# Mutating a nanobody against GvpO

The target was the gas vesicle synthesis protein GvpO from Haloquadratum walsbyi: MSEENKHEGETETVADTETVEPIGIIEAQECAKTAAEELFDHDFKSVIKAETNDNNEWRAVIELVERRAVPDTQDIIGRYELNLTTTGNVAGYELLERYQRGDMKEEI

The starting binder was a 116-residue nanobody, numbered sequentially along its chain: QVQLQESGGGLVQAGGSLRLSCVASGRTSGLDLMVWFRQAPGKERKFVAAINSRGTYYAESVKGRFTISRDNAKNTVHLQMNSLKPEDTAVYYCHSDDYEELGEYWGKGTQVTVSS

Backbone model:
Amino acid sequence: MSEENKHEGETETVADTETVEPIGIIEAQECAKTAAEELFDHDFKSVIKAETNDNNEWRAVIELVERRAVPDTQDIIGRYELNLTTTGNVAGYELLERYQRGDMKEEI
Amino acid sequence: QVQLQESGGGLVQAGGSLRLSCVASGRTSGLDLMVWFRQAPGKERKFVAAINSRGTYYAESVKGRFTISRDNAKNTVHLQMNSLKPEDTAVYYCHSDDYEELGEYWGKGTQVTVSS
């Protein structure tokens, strides 16, 4: 019986200063997963990179399983760049490459 | 394969409206996701709106002003653009990612110019 959030009265800062609170890396990864699941009809595999630019906008590189095969070394993986706003909304995306799961990936 | 053709662009004054259309033709059975992107001169291509079987999705910059809709009988997606601003000036591209054939398809784009 102690889960009450108390608002400490009237130190309310006027929130109409229009400051945008940037999300952190954990939330950015969650937003990237959510965006991928909403937009694409492919199974989400992972976020393999997430970074910000100078404007606190997010670039996430994700992978989706785009076609399952037997054996799974023949699965087709799609690698996408997702661009997110400072608050985690989709600003853009681009397919970077498709590759077979069993292939060795060279750098890049 | 799939061809996407945009239409409906043009010159309009700020505050005005335009309706873009994208017609898909060819083998369209794998096209669930349909997306509008736009690219202003010297800028990266940006997401505008998307529609799929689960719903509609909008960039923050266009929410409340733009509406995406689909006519499946005609394989056509529309973008109703209201309250247009000069910053909406761009080439608008229709895009789909065919989940059955794993292909990307892009239209050639339609120019939208919003004068102040």
């Amino acid at each position: 019986m102690s889960e009450e959030n108390k608002h400490e009265g009237e130190t309310e800062t006027v929130a109409d200063t229009e400051t945008v609170e940037p999300i952190g890396i954990i939330e950015a990864q969650e937003c990237a997963k959510t965006a991928a699941e909403e937009l694409f009809d492919h199974d989400f595999k992972s976020v393999i990179k997430a970074e910000t630019n100078d404007n606190n906008e997010w670039r996430a590189v994700i992978e989706l399983v785009e076609r399952r095969a037997v054996p799974d070394t023949q699965d087709i993986i799609g690698r996408y760049e997702l661009n997110l706003t400072t608050t985690g909304n989709v600003a853009g995306y681009e397919l970077l490459e498709r590759y077979q799961r069993g292939d060795m990936k060279e750098e890049i | 394969q799939v061809q996407l053709q945009e239409s409906g662009g043009g010159l309009v004054q700020a505050g005005g409206s335009l309706r873009l259309s994208c017609v898909a033709s060819g083998r369209t059975s794998g096209l669930d996701l349909m997306v509008w992107f736009r690219q202003a001169p010297g800028k990266e291509r940006k997401f505008v709106a998307a529609i799929n079987s689960r719903g509609t999705y909008y960039a923050e910059s266009v929410k409340g002003r733009f509406t995406i809709s689909r006519d499946n009988a005609k394989n056509t997606v529309h973008l109703q653009m209201n309250s247009l601003k000069p910053e909406d000036t761009a080439v608008y591209y229709c895009h789909s990612d065919d989940y059955e054939e794993l292909g990307e398809y892009w239209g050639k784009g339609t120019q939208v110019t919003v004068s102040s």

The site on the target included a helix end and loop (Glu37 to His42), a stretch from Asn89 to Tyr93, and strand residues Glu66, Arg67, Ile76, Tyr80, Leu95 and Arg98. All structures and outcomes here were computed, not measured. Each mutant was built on and compared with the best design so far, called the reference. Mutations always refer to the binder.

## Glycine 103 to alanine

Gly103, in CDR3, grazed target Arg98. Alanine was predicted to tighten the binder's hold, and this mutant became the reference. Ala103 still only grazed Arg98, although binder Asp32 now packed against target Asp41. Alanine restricts the backbone more than glycine and may have steadied the loop.

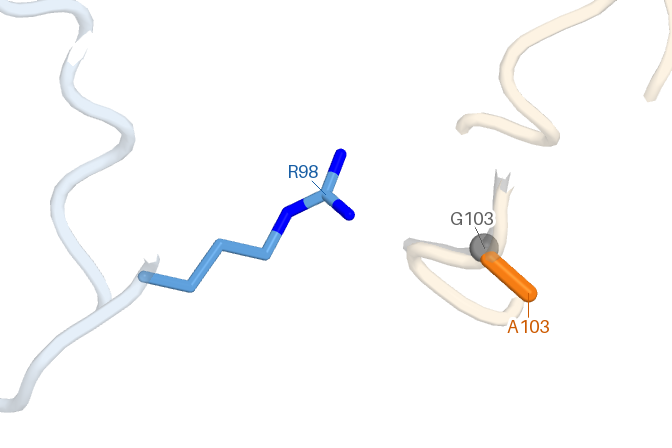
Glycine 103 to alanine beside target Arg98, with the old side chain gray, the new one orange and target residues blue. These views use one predicted model apiece and draw its polar contacts as dashes; the text follows the consensus of the predictions, so the two can differ.

## Aspartate 97 to glutamate, leucine 102 to phenylalanine

In CDR3, Asp97 sat near target Glu66, hydrogen-bonded to Tyr80 and formed a salt bridge with Arg98. Leu102 packed against target Glu66, Arg67, Ile76 and Arg98, with a backbone hydrogen bond to Arg98. Predicted affinity fell far below the reference. The salt bridge survived, but both hydrogen bonds vanished, as did the backbone bond between binder Phe47 and target Ala91. The larger side chains may have shifted the binder.

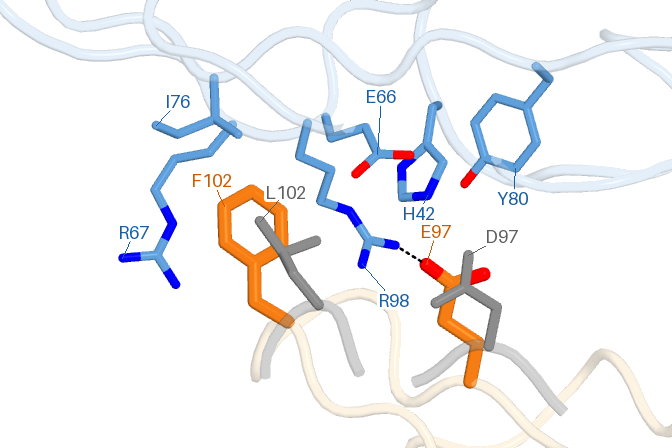
Aspartate 97 to glutamate and leucine 102 to phenylalanine, with target Glu66, Tyr80 and Arg98.

## Asparagine 52 to leucine

Asn52, in CDR2, hydrogen-bonded to the backbone of target Glu38 and Leu39. With leucine, modelled association was strongly disfavored, and no reliable pose emerged. Leucine is similar in size but cannot make these bonds, so the amide probably mattered.

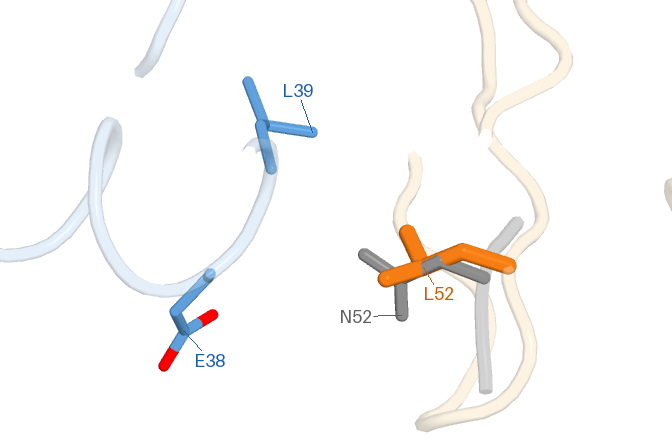
Asparagine 52 to leucine, with target Glu38 and Leu39.

## Tyrosine 99 to phenylalanine, leucine 102 to phenylalanine

Tyr99, in CDR3, lay against target Asp41, and Leu102 against the patch around target Ile76. Following these mutations, predicted binding was greatly reduced. Phe99 moved to target His42, Glu66 and Arg98, while Phe102 lacked leucine's Glu66 contact and backbone bond. Binder His95 also stopped packing on target Tyr93, suggesting that CDR3 had shifted.

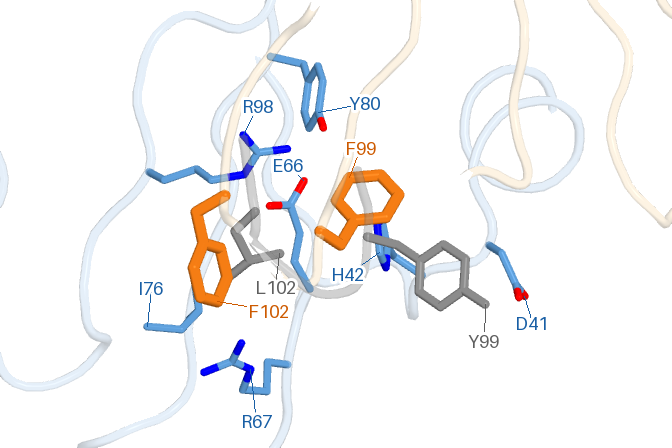
Phenylalanines replacing Tyr99 and Leu102, with target Asp41, His42, Glu66 and Arg98.

## Leucine 33 to phenylalanine, arginine 54 to leucine

Leu33, in CDR1, packed against target Leu39 and Phe40. Arg54, in CDR2, bonded to the backbone of target Glu38 and Phe40 and paired with Asp41. The model estimated that binding was severely diminished, and the pose was uncertain. Crowding at position 33 or loss of arginine's polar bonds could each have been responsible.

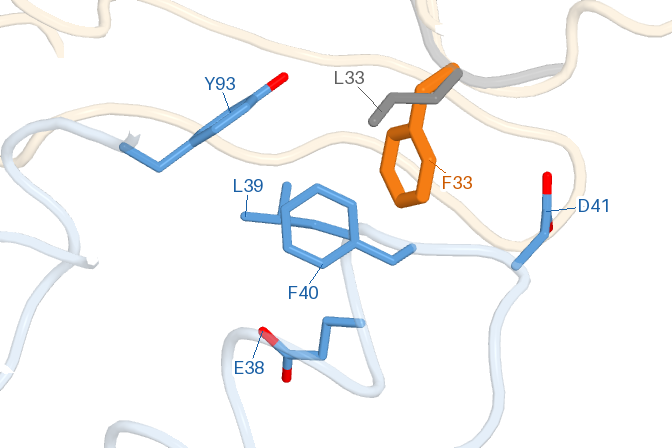
Leucine 33 to phenylalanine, laid onto the reference pose near target Leu39 and Phe40.

## Serine 53 to arginine, tyrosine 99 to phenylalanine, leucine 102 to phenylalanine

Ser53, in CDR2, had no steady contact, while Tyr99 touched target Asp41 and Leu102 bonded to target Arg98. The predicted hold was much looser. Arg53 formed a salt bridge with Asp41 and Phe99 met target His42, but position 102 again lost its backbone bond. The added charge pair did not rescue the two phenylalanines here.

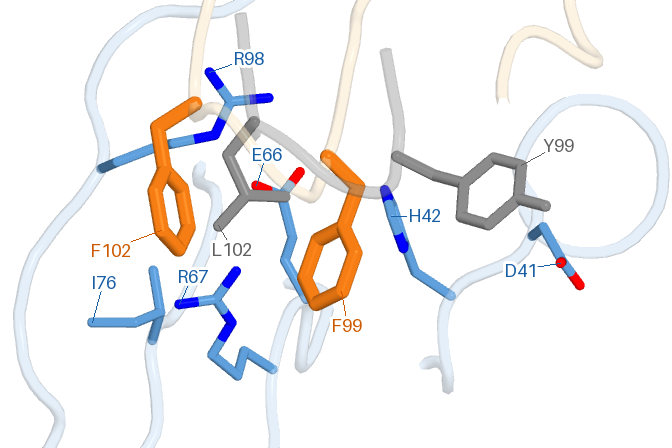
Phenylalanines replacing Tyr99 and Leu102, with target Asp41, His42, Ile76 and Arg98.

## Asparagine 52 to threonine, alanine 59 to arginine

Asn52 bonded to the target's helix end, and Ala59, also in CDR2, brushed target Val90. Computed affinity decreased sharply. Thr52 only skimmed target Glu38 and Leu39, Arg59 hardly reached target Ala91, and binder Arg54 lost its bond to Glu38. Threonine may have been too short to stand in for asparagine, though Arg59 could have contributed.

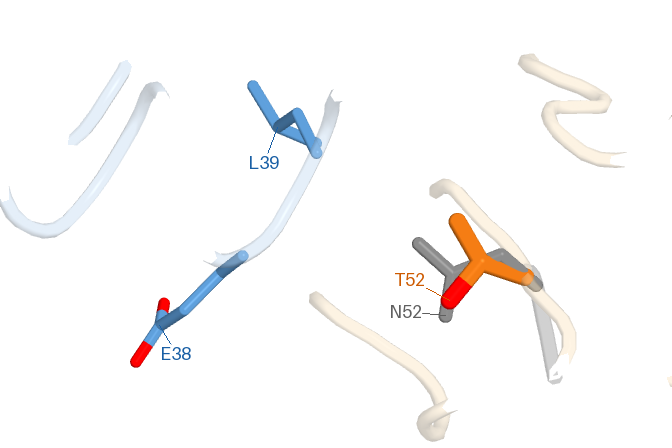
Asparagine 52 to threonine, with target Glu38 and Leu39.

## Aspartate 97 to glutamate, tyrosine 99 to phenylalanine, leucine 102 to phenylalanine

Asp97 and Leu102 both engaged target Arg98, and Tyr99 touched target Asp41. Association was predicted to be heavily disfavored, with no dependable pose. This mutant merged two pairs that had already fared poorly.

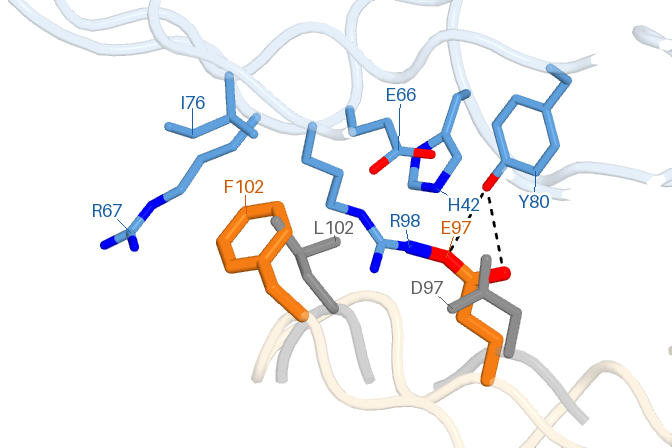
Aspartate 97 to glutamate and leucine 102 to phenylalanine, with target Arg67, Tyr80 and Arg98.

## Tyrosine 99 to leucine, leucine 102 to methionine

Tyr99 rested on target Asp41, and Leu102 on the patch around target Ile76. Predicted binding dropped steeply, and the binder could not be placed with confidence. Both replacements were hydrophobic, so oiliness alone seemed insufficient.

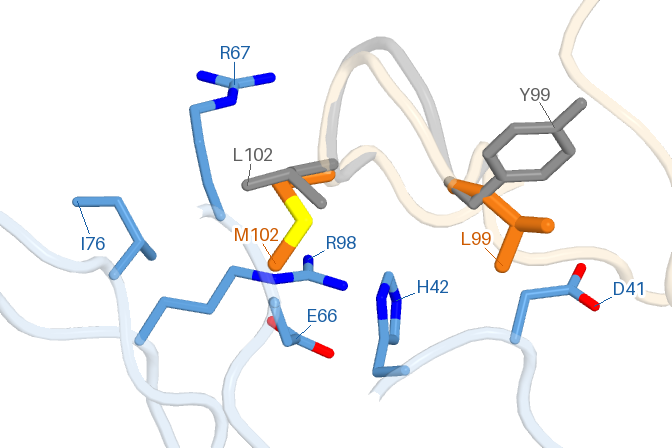
Tyrosine 99 to leucine and leucine 102 to methionine, laid onto the reference pose near target Asp41 and Ile76.

## Valine 35 to phenylalanine, arginine 54 to asparagine, tyrosine 99 to valine

Val35, in CDR1, grazed target Tyr93, while Arg54 and Tyr99 both met target Asp41. The model estimated a large loss of binding and gave no trustworthy pose. Asparagine lacks arginine's reach and charge, but the other mutations may have mattered as much.

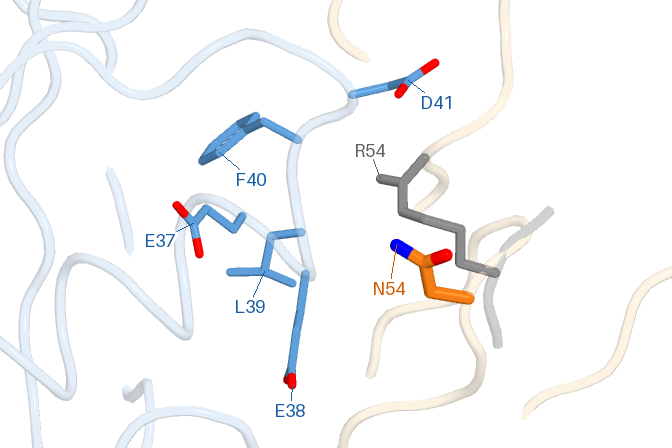
Arginine 54 to asparagine, with target Glu37 through Asp41.

## Valine 35 to leucine, asparagine 52 to aspartate, leucine 102 to aspartate

Val35 brushed target Tyr93, Asn52 bonded to the target backbone, and Leu102 packed beside target Glu66. The computed hold was far weaker, with the pose unresolved. Aspartate cannot donate asparagine's hydrogen bonds, and both new charges may have been repelled by nearby target acids.

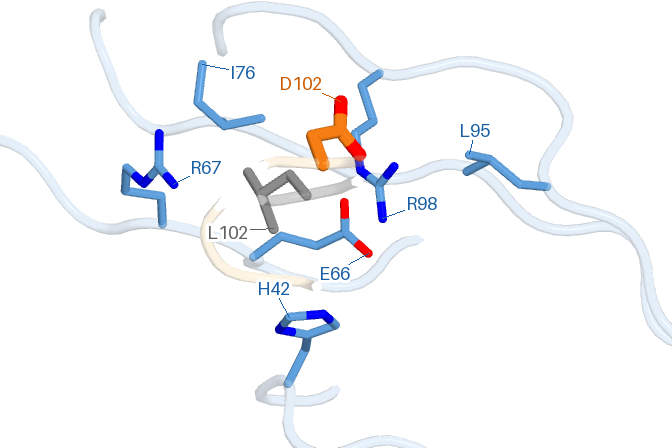
Leucine 102 to aspartate, laid onto the reference pose near target Glu66, Ile76 and Arg98.

## Histidine 95 to phenylalanine, aspartate 97 to tyrosine, glutamate 104 to methionine

In CDR3, His95 packed on target Tyr93, Asp97 paired with target Arg98, and Glu104 lay against target Leu95. Predicted affinity decreased greatly, and no convincing pose was found. Removing the salt bridge was one plausible cause.

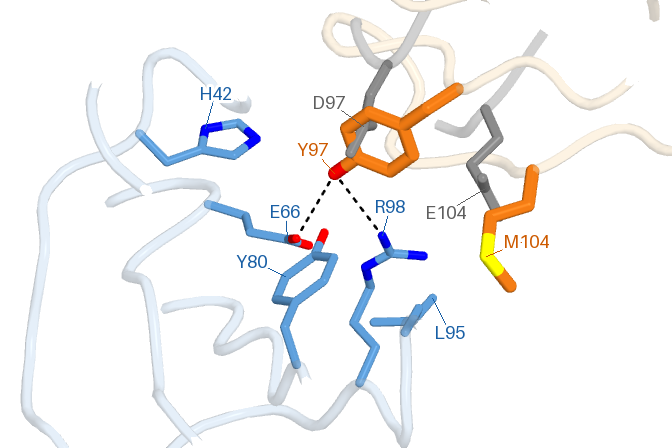
Aspartate 97 to tyrosine and glutamate 104 to methionine, with target Tyr80, Leu95 and Arg98.

## Arginine 54 to tyrosine, tyrosine 57 to glutamate, leucine 102 to tyrosine

Arg54 paired with target Asp41, and Leu102 packed near target Ile76. Tyr57, in CDR2, covered target Glu38 and Leu39 and bonded to the Glu38 backbone. Modelled association was strongly disfavored, and the pose was unreliable. Trading a positive charge for a negative one probably suited this acidic stretch poorly.

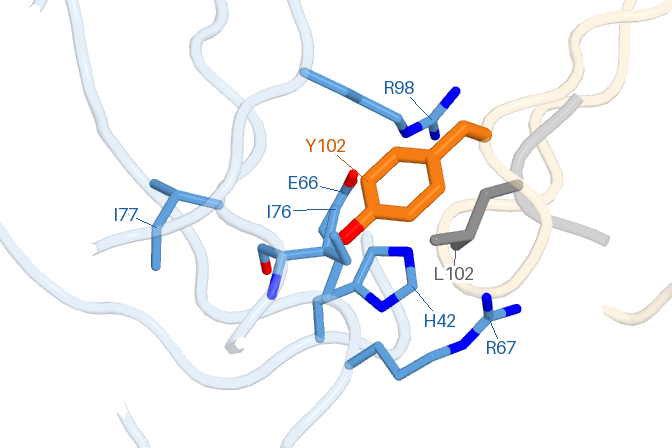
Leucine 102 to tyrosine, laid onto the reference pose near target Arg67, Ile76 and Arg98.

## Tyrosine 57 to valine, leucine 102 to phenylalanine

Tyr57 packed on target Glu38 and Leu39, and Leu102 on the patch that included target Arg67 and Arg98. Following these mutations, predicted binding was enhanced, and this mutant became the reference.

Val57 kept the packing without tyrosine's hydrogen bond. Phe102 lay against Arg67 and Arg98 and this time retained the backbone bond. Binder Arg54 gained a bond to the backbone of target Glu37, and binder Tyr99 met target His42. The smaller valine may have let the binder settle in a way that accommodated Phe102, but neither mutation was tested alone.

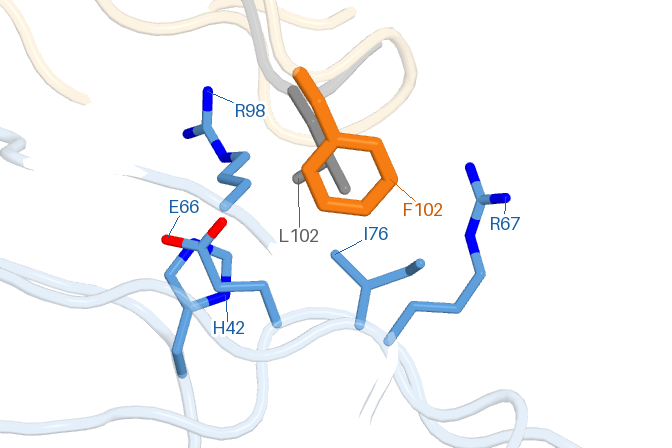
Leucine 102 to phenylalanine, with target Arg67, Ile76 and Arg98.

## Serine 53 to arginine, tyrosine 99 to phenylalanine, glutamate 101 to valine

Ser53 and CDR3's Glu101 had no steady contacts, and Tyr99 packed on target His42. The model estimated that these mutations boosted binding, and all three entered the reference.

Arg53 paired with target Asp41, Phe99 packed on target His42, Glu66 and Arg98, and Val101 made no lasting contact. Binder Arg54 lost its bond to target Glu38. Extra positive charge plausibly suited the acidic target. Yet Arg53, Phe99 and Phe102 had fared badly together before, so their value apparently depended on Val57, Val101 or both.

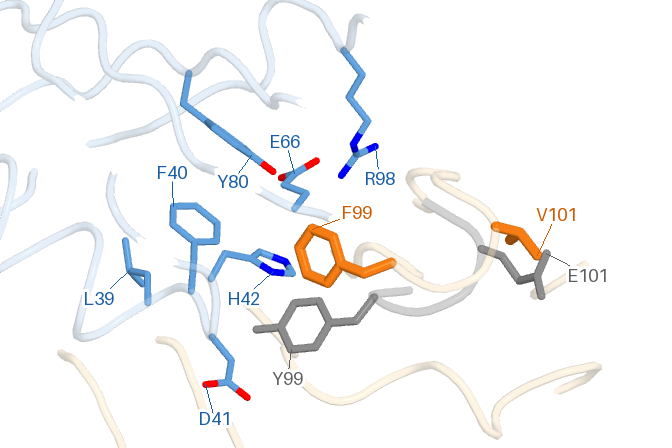
Tyrosine 99 to phenylalanine and glutamate 101 to valine, with target His42, Glu66 and Arg98.

## Alanine 103 to serine

Ala103 lightly touched target Arg98. With serine, the predicted hold was neither tighter nor looser, so alanine stayed. Serine made the same glancing contact, and its hydroxyl seemed to add nothing.

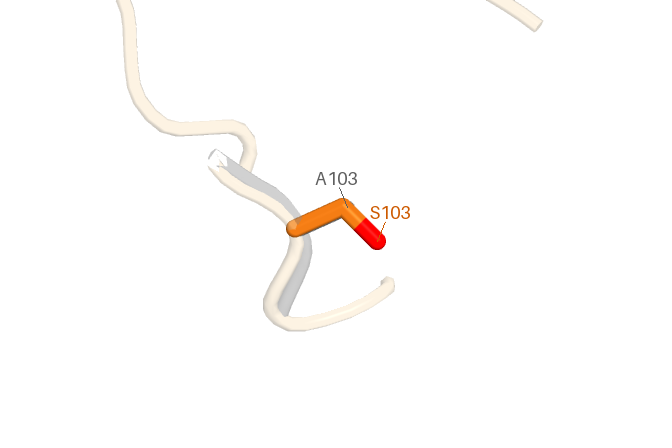
Alanine 103 to serine, with no target residue close enough to draw.

## Valine 57 to leucine, phenylalanine 99 to tyrosine, phenylalanine 102 to proline

Val57 packed on target Glu38 and Leu39, Phe99 on target His42, Glu66 and Arg98, and Phe102 on target Arg67, Ile76 and Arg98. Predicted affinity fell far below the reference. Leu57 kept only Leu39, and Tyr99 returned to target Asp41. Pro102 formed a backbone bond to Arg98 but left Arg67, which also lost its bond to the backbone of binder Glu100. Together these suggested a poorer fit for CDR3.

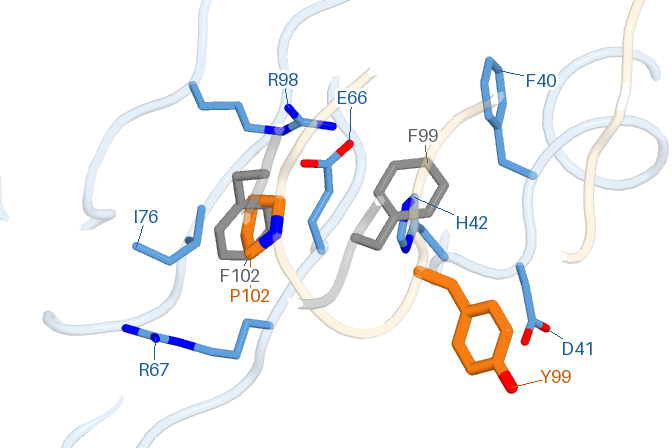
Phenylalanine 99 to tyrosine and phenylalanine 102 to proline, with target Asp41, Arg67 and Arg98.

## The best design and what GvpO wants

The best design carried Arg53, Val57, Phe99, Val101, Phe102 and Ala103. It had a confidently modelled interface and was predicted to bind far better than the start.

Its sequence was: QVQLQESGGGLVQAGGSLRLSCVASGRTSGLDLMVWFRQAPGKERKFVAAINRRGTVYAESVKGRFTISRDNAKNTVHLQMNSLKPEDTAVYYCHSDDFEVFAEYWGKGTQVTVSS

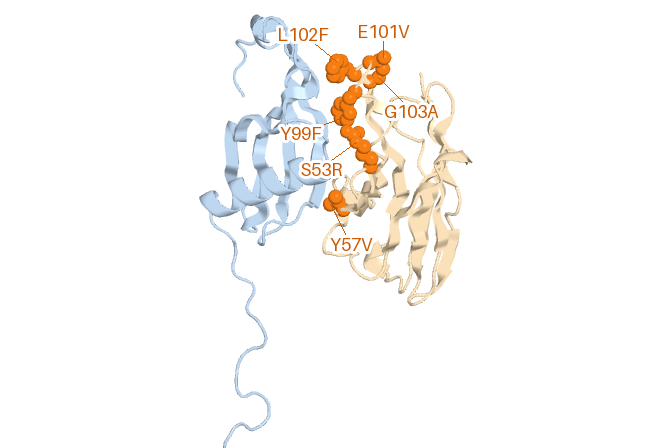
The final complex, with the target pale blue, the binder pale orange and the mutated side chains as orange spheres.

At the target's acidic helix end and loop, the predictions favor hydrogen-bond donors and positive charge. Binder Asn52 and Arg54 bonded to the target backbone, Arg53 and Arg54 paired with target Asp41, and compact Val57 covered target Leu39.

Around target Arg98, they favor aspartate at binder position 97 and, in this combination, phenylalanines at 99 and 102, with a small residue at 103. Binder Val35, Phe37 and Phe47 supplied hydrophobic packing on target Tyr93, although the two framework phenylalanines were never varied.

The predictions argue most directly against removing the Asn52 amide. Every mutant that replaced Arg54 or Asp97, enlarged Leu33 or Val35, or added an acid also fared badly, though always alongside other mutations. Such combinations need cautious reading, because the same side chains lost in one setting and won in another.